# A helical minibinder against a bacterial CRM domain

The target is a CRM domain-containing protein from Pseudomonadota, a member of a family known for binding RNA. The site combines the exposed face of a helix, a neighbouring strand with the loop leading into it, and a loop near the C-terminus.

Target sequence: MKLSTKQIAHLRGLAHSLNPVVMIGNNGLTENVVKEIELNLNVHELIKVQVAGDDRVARKAIFDEICKLTNAVAVHHIGKQLVFYRASSTVKESAKVVIPKL

Starting binder, 76 residues: SPAGSERARRRAAAVSERFLRTLARMPPSPLLELIREVYLRAYERNARQPDGLRQLVWYIEALISYVEEELREAAQ

Folding the sequences together gives this model.
Amino acid sequence: MKLSTKQIAHLRGLAHSLNPVVMIGNNGLTENVVKEIELNLNVHELIKVQVAGDDRVARKAIFDEICKLTNAVAVHHIGKQLVFYRASSTVKESAKVVIPKL
Amino acid sequence: SPAGSERARRRAAAVSERFLRTLARMPPSPLLELIREVYLRAYERNARQPDGLRQLVWYIEALISYVEEELREAAQ
């Protein structure tokens, strides 16, 4: 799924104040971490994930791999924080992330 | 403020109690165990954050809604 630059900017704004819901430690992107990310996307649609490590290239690779595995949209990567969006069928309409239409 | 902080603690406790009661309605399953693990990790992470109690309440409320929807769908 692709979102416009304006829609991504909107999601980035919404995500600014979120605390991370998933921490990726020194063991990297394990199967259990992927399952945790999947559940959190289903529960919240827009999530922040924190990644350990000082290697920005490695963190970018993790960012891209998560999007590949979960089909989530890459919203933002700043420092050690990764932001993802994926629409969920289990979230109540009143709690869904609102994305402006064009 | 101390009054605002106490109110936030009471809200977090109430929503956690509701979550545990809601979760108790789920049958044993790998999904149940994952939800328990995710809840525990969210609690631990938010205890370390400046806005932790508010984020925890928000997070747990979303988990309750998710579990309720799973239970509703299973009953159909």

The target helix presents hydrophobic L39 and V43, with charged K35 and E36 toward one end and polar N40, N42 and H44 alongside. The loop from S17 to V21 runs into the strand at V22 and M23, and the C-terminal loop contributes T90 and K92. The binder meets this surface with its second and third helices.

All structures and outcomes here are computed rather than measured, with each effect reflecting how a predicted interface is rated. Every trial modifies the best design so far, called the baseline, and is compared with it.

## Helix 3 beside the target's H44 and N19

Trial 1 makes the substitution A62G, and the result is expected to be a stronger binder. The alanine, in helix 3, only grazes the target's V43 and H44, and glycine does the same. The differences lie elsewhere: binder V38 now rests against target E36, the backbone of binder Y59 gains a hydrogen bond to H44, and binder R45 loses touch with target V22. Glycine usually costs helix stability, but removing the methyl group may let the helix settle more favourably on the target. A62G is carried forward.

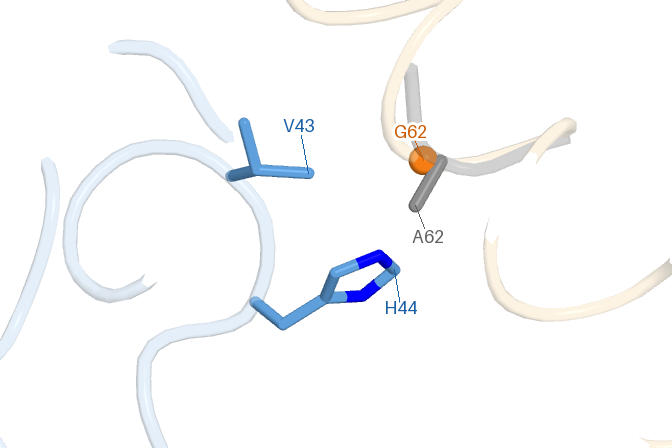
A62G beside target V43 and H44, with the old side chain in gray, the new one in orange and the target's residues in blue. Dashes in these pictures mark polar contacts in a single prediction; the text follows the consensus of the predictions, so the two can differ.

In trial 2, Q55V is expected to give a much weaker binder. The glutamine reaches from helix 3 to hydrogen bond with the backbone of target S17 and N19, while lying against L18 and N19. Valine retains only the packing on N19. It is shorter and has no polar group to offer the loop's backbone, which probably accounts for the loss. Q55 stays.

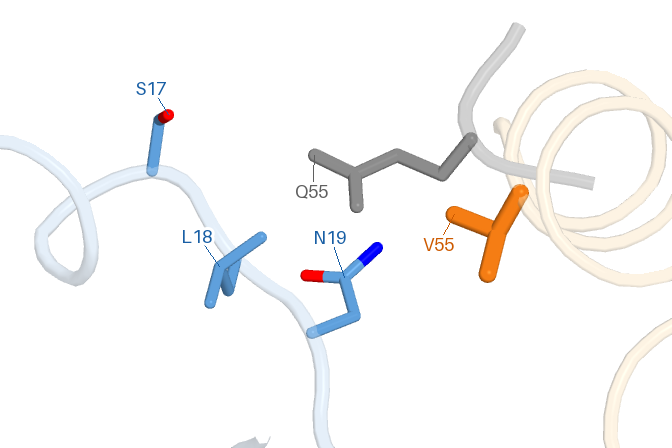
Q55V with target residues S17, L18 and N19.

Trial 3, Y59M, leaves predicted binding about the same. One turn along helix 3, the tyrosine sits against target V21, N40 and H44, hydrogen bonding to N40 and, through its backbone, to H44. Methionine keeps only the V21 contact, while binder R41 replaces V38 in packing against target E36. The contacts do not explain why so much can go at so little cost. The baseline keeps its tyrosine.

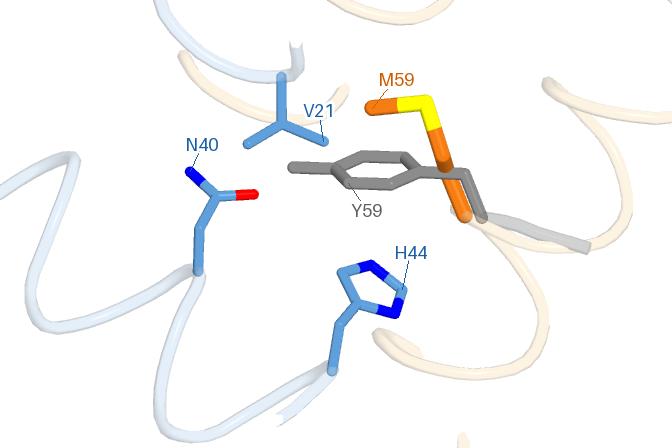
Y59M with target residues V21, N40 and H44.

## Helix 2 opposite the target's E36

With R41D in trial 4, the design is expected to be a far weaker binder. In the baseline, this helix 2 arginine forms a salt bridge with target E36. Aspartate puts a negative charge near the same carboxylate, and binder V38 also loses its contact with E36. Turning an attraction into a repulsion is the likely cause, and R41 is retained.

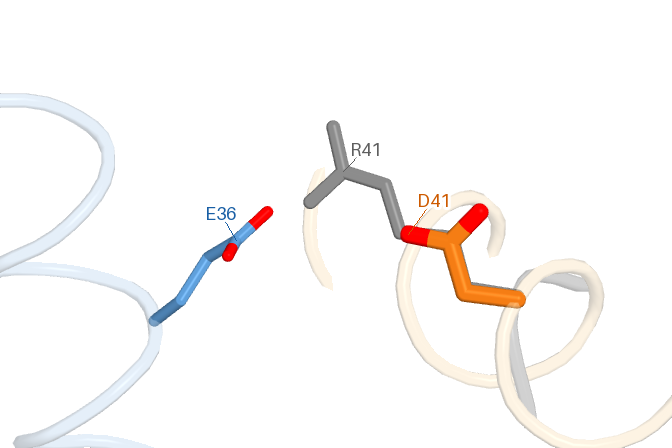
R41D next to target E36.

## Along helix 3 and the loop before it

Trial 5 combines W58N and E70N, both in helix 3, and this variant is expected to be a stronger binder. The tryptophan lies against target L18 and H44, whereas asparagine only brushes H44. Position 70 has no lasting contact with the target as either residue. Less packing offers no obvious reason for a gain, and neither substitution can be credited alone, though the large ring at 58 appears dispensable here. Both join A62G in the baseline.

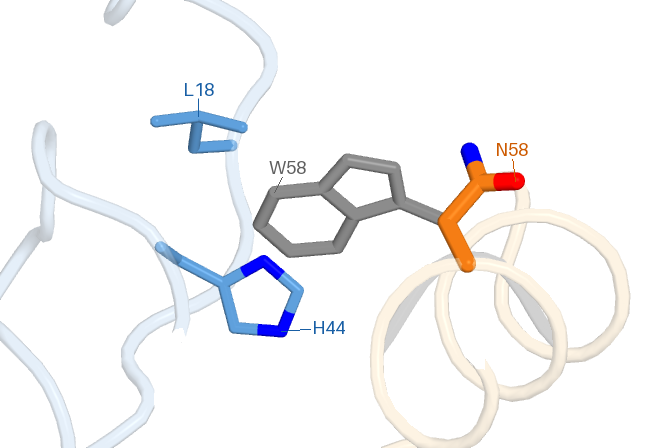
W58N with target residues L18 and H44.

Trial 6 pairs Q49T with Y66S, and a much weaker binder is expected. Q49, in the loop before helix 3, touches target N19, while Y66 in helix 3 spreads over target L39, N42, V43 and T90. The variant cannot be placed reliably on the target, so its contacts are unknown. Losing the broad tyrosine surface is a plausible cause, but this trial cannot separate it from the loop change. Neither is kept.

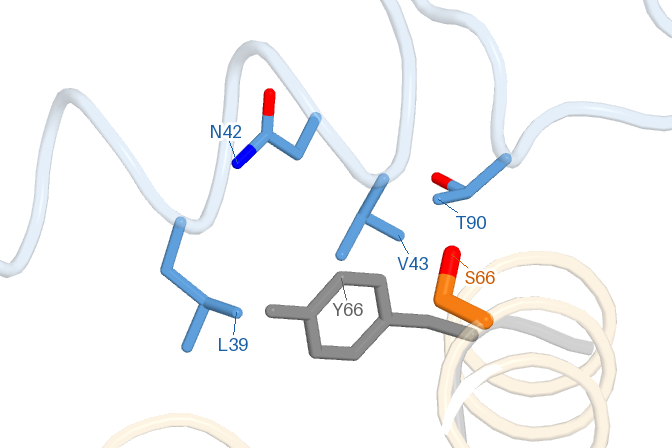
Y66S, with the variant laid onto the earlier design's pose, beside target L39, N42, V43 and T90.

## Around the target's L39 and C-terminal loop

L34R, in trial 7, is expected to make a weaker binder. The leucine in helix 2 contacts target K35, E36 and L39. Arginine still lies along K35 and L39, but loses the E36 contact and brings its positive charge close to K35. Repulsion from that lysine probably contributes, and no salt bridge to E36 appears in compensation. L34 stays.

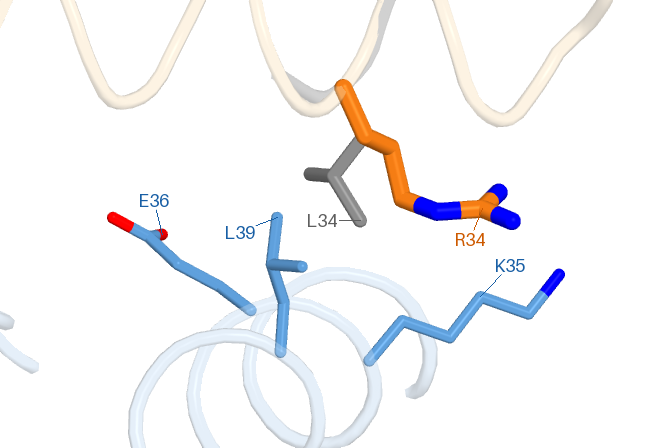
L34R with target residues K35, E36 and L39.

Trial 8 introduces Y66I on its own, and the expectation is a far weaker binder. With tyrosine, this position spans the target from L39, N42 and V43 across to T90; with isoleucine, the prediction finds no dependable arrangement for the complex. Hydrophobic character alone seems insufficient to replace the tyrosine, which remains in the baseline.

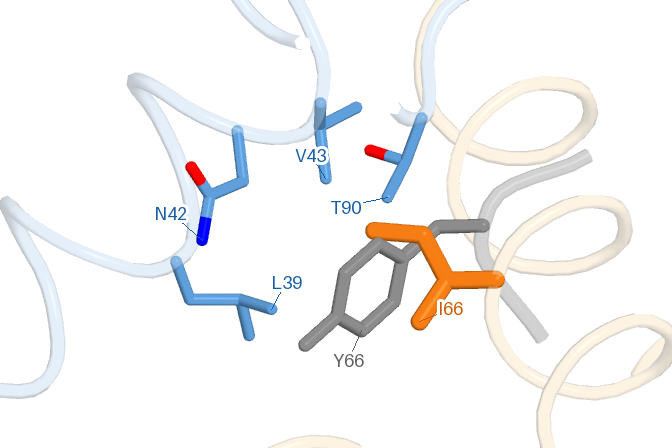
Y66I with target residues L39, N42, V43 and T90.

The Y66W variant of trial 9 is also expected to be a much weaker binder. Tryptophan touches the same target residues, L39, N42, V43 and T90, and even adds a hydrogen bond to T90. The contacts alone therefore do not account for the drop. The bulkier ring may fit the space less comfortably, and it is not adopted.

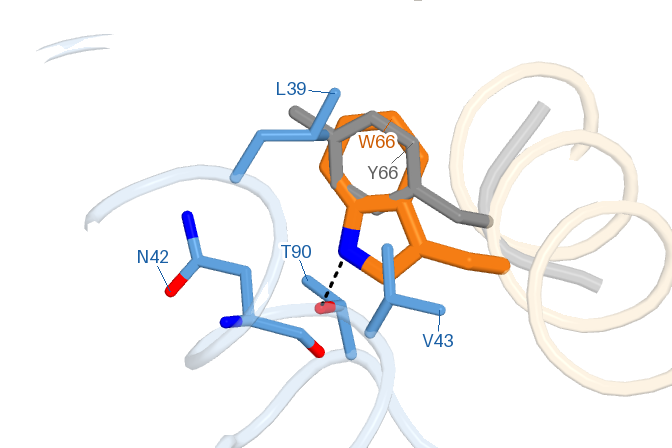
Y66W beside target L39, N42, V43 and T90.

Trial 10 makes E68L, which is expected to bind about as well as the baseline. Neither glutamate nor leucine makes a persistent target contact from this helix 3 position, consistent with its charge mattering little to the interface. The substitution is not carried forward.

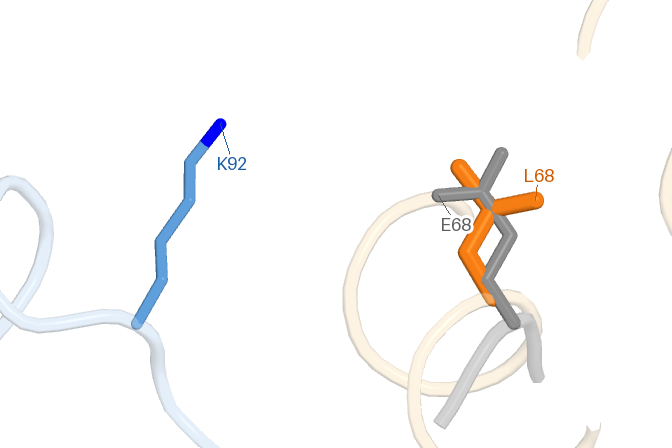
E68L shown with target K92.

Predicted binding is likewise essentially unchanged by S65T in trial 11. The serine, on helix 3, just reaches target K92, and threonine skims both T90 and K92. These contacts seem too marginal for an extra methyl group to matter, and the baseline keeps S65.

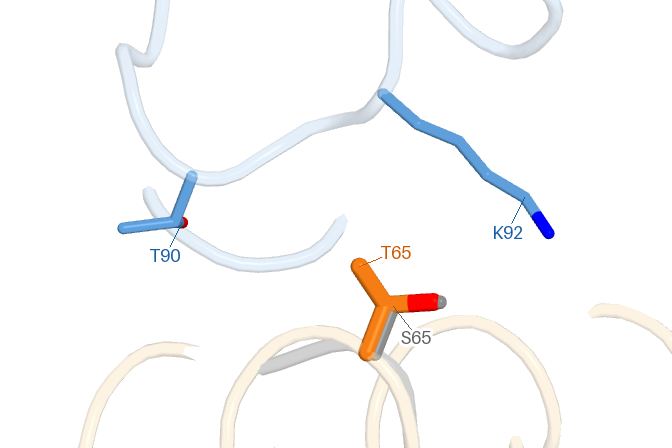
S65T with target residues T90 and K92.

In trial 12, Y66H is expected to yield a weaker binder. Histidine preserves the packing on target L39, V43 and T90 and hydrogen bonds to T90, but no longer reaches N42. The penalty is smaller than with isoleucine or tryptophan. A smaller, more polar ring may reproduce part of the tyrosine's fit while covering the hydrophobic patch less well. Y66 is retained.

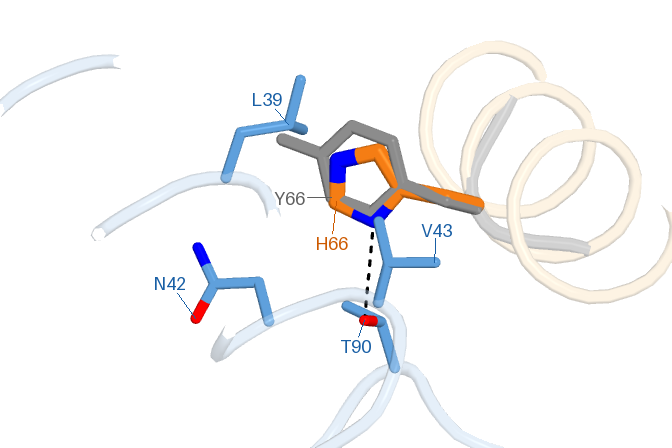
Y66H with target residues L39, N42, V43 and T90.

Trial 13 makes I35L and V38L together in helix 2, and the pair is expected to produce a weaker binder. Position 35 still meets target L39, position 38 still meets E36 and L39, and binder L31 gains a contact with L39. Nothing in that pattern explains the decline. The packing may be sensitive to side-chain shape, though either substitution or both could be responsible. The baseline is unchanged.

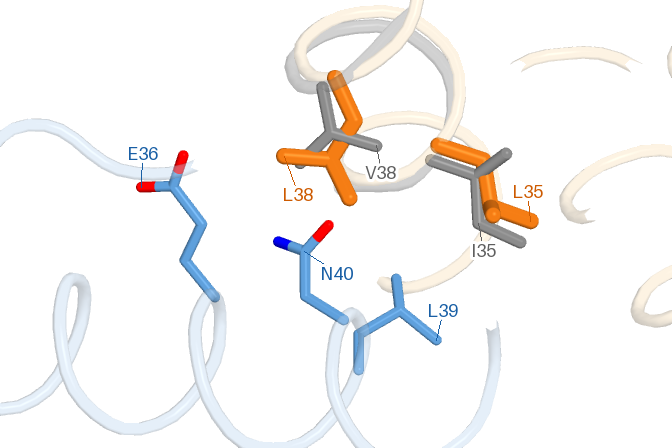
I35L and V38L with target residues E36, L39 and N40.

A far weaker binder is expected from Y66T in trial 14. The tyrosine's contacts with target L39, N42, V43 and T90 give way to a model too uncertain to interpret. Threonine is short and polar, so it presumably cannot cover the same surface, and the substitution is dropped.

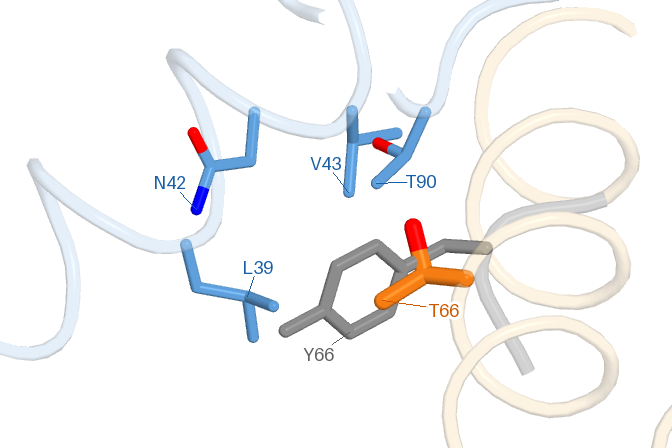
Y66T beside target L39, N42, V43 and T90.

## Helix 2 against the target's strand

Trial 15 makes R45L, and the design is expected to be a stronger binder. The arginine hydrogen bonds to the backbone of target V21 and lies against V21 and M23. Leucine gives up that bond but contacts the whole stretch of P20, V21, V22 and M23. Nearby, binder A42 gains packing on target V21, and binder N46 on target N19.

There are apparent costs: binder E37 comes close to the like-charged target E36, Y66 loses its contact with target N42, and binder E69 loses its contact with target T90. A better match between leucine and this largely nonpolar stretch seems to outweigh them. R45L enters the baseline.

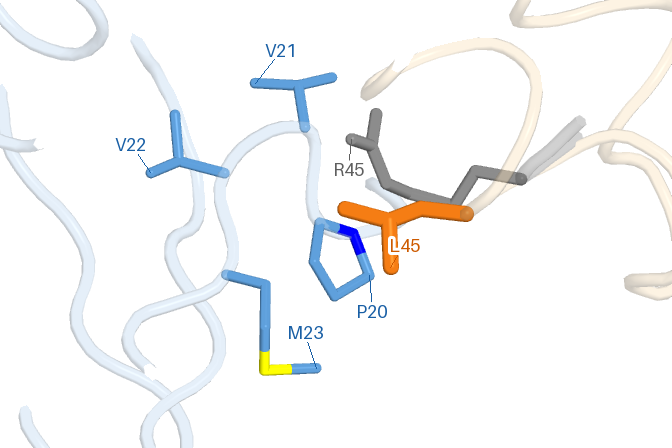
R45L with target residues P20, V21, V22 and M23.

## Helix 3 over the target's L39 and V43

Trial 16 makes Y66V, which is expected to be a weaker binder than this baseline. Tyrosine here covers target L39, V43 and T90, whereas valine makes only glancing contact with L39 and V43. Other packing goes too: binder I35 from target L39, binder A42 from V21, and binder L63 from V43. This suggests that the tyrosine helps seat both helices. Valine costs less than the similarly branched isoleucine and threonine, but the baseline differs, so they cannot be compared directly. Y66 stays.

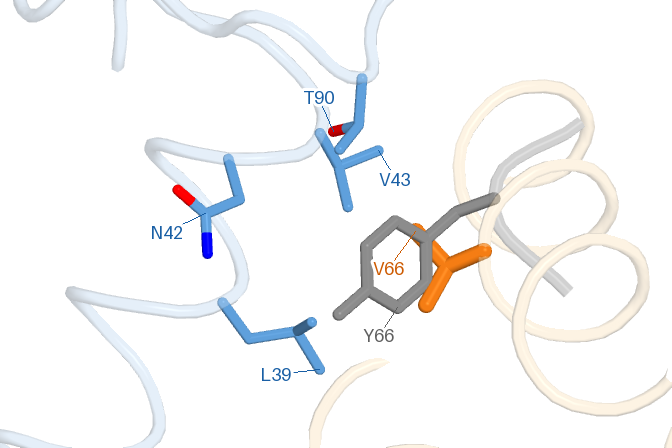
Y66V with target residues L39, N42, V43 and T90.

## The whole interface

The best design is that of trial 15, carrying R45L, W58N, A62G and E70N. It is expected to be a much stronger binder than the start, and its interface is predicted with confidence.

Final sequence: SPAGSERARRRAAAVSERFLRTLARMPPSPLLELIREVYLRAYELNARQPDGLRQLVNYIEGLISYVEENLREAAQ

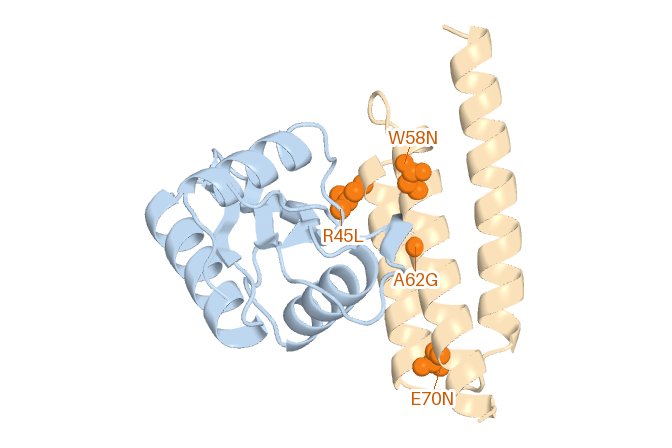
The final complex, with the target in pale blue, the binder in pale orange and the side chains that differ from the start as orange spheres.

The predictions favor a binder that covers two nonpolar areas of the target. Over the helix at L39 and V43, the binder supplies L34, I35, V38, L63 and Y66, with tyrosine preferred to every replacement tried at 66. Over the stretch from P20 to M23, leucine at binder position 45 does better than arginine. Around these areas, the favored polar residues are a glutamine at 55 to reach the target's loop backbone and an arginine at 41 to pair with target E36.

On helix 3, the predictions prefer glycine to alanine at 62, and favor asparagines at 58 and 70 as a pair. Positions 59, 65 and 68 tolerate the substitutions tried. The changes to avoid are a negative charge facing target E36 from position 41, a positive charge facing target K35 from 34, a short nonpolar residue at 55, leucines at 35 and 38 together, and smaller or bulkier substitutes for the tyrosine at 66.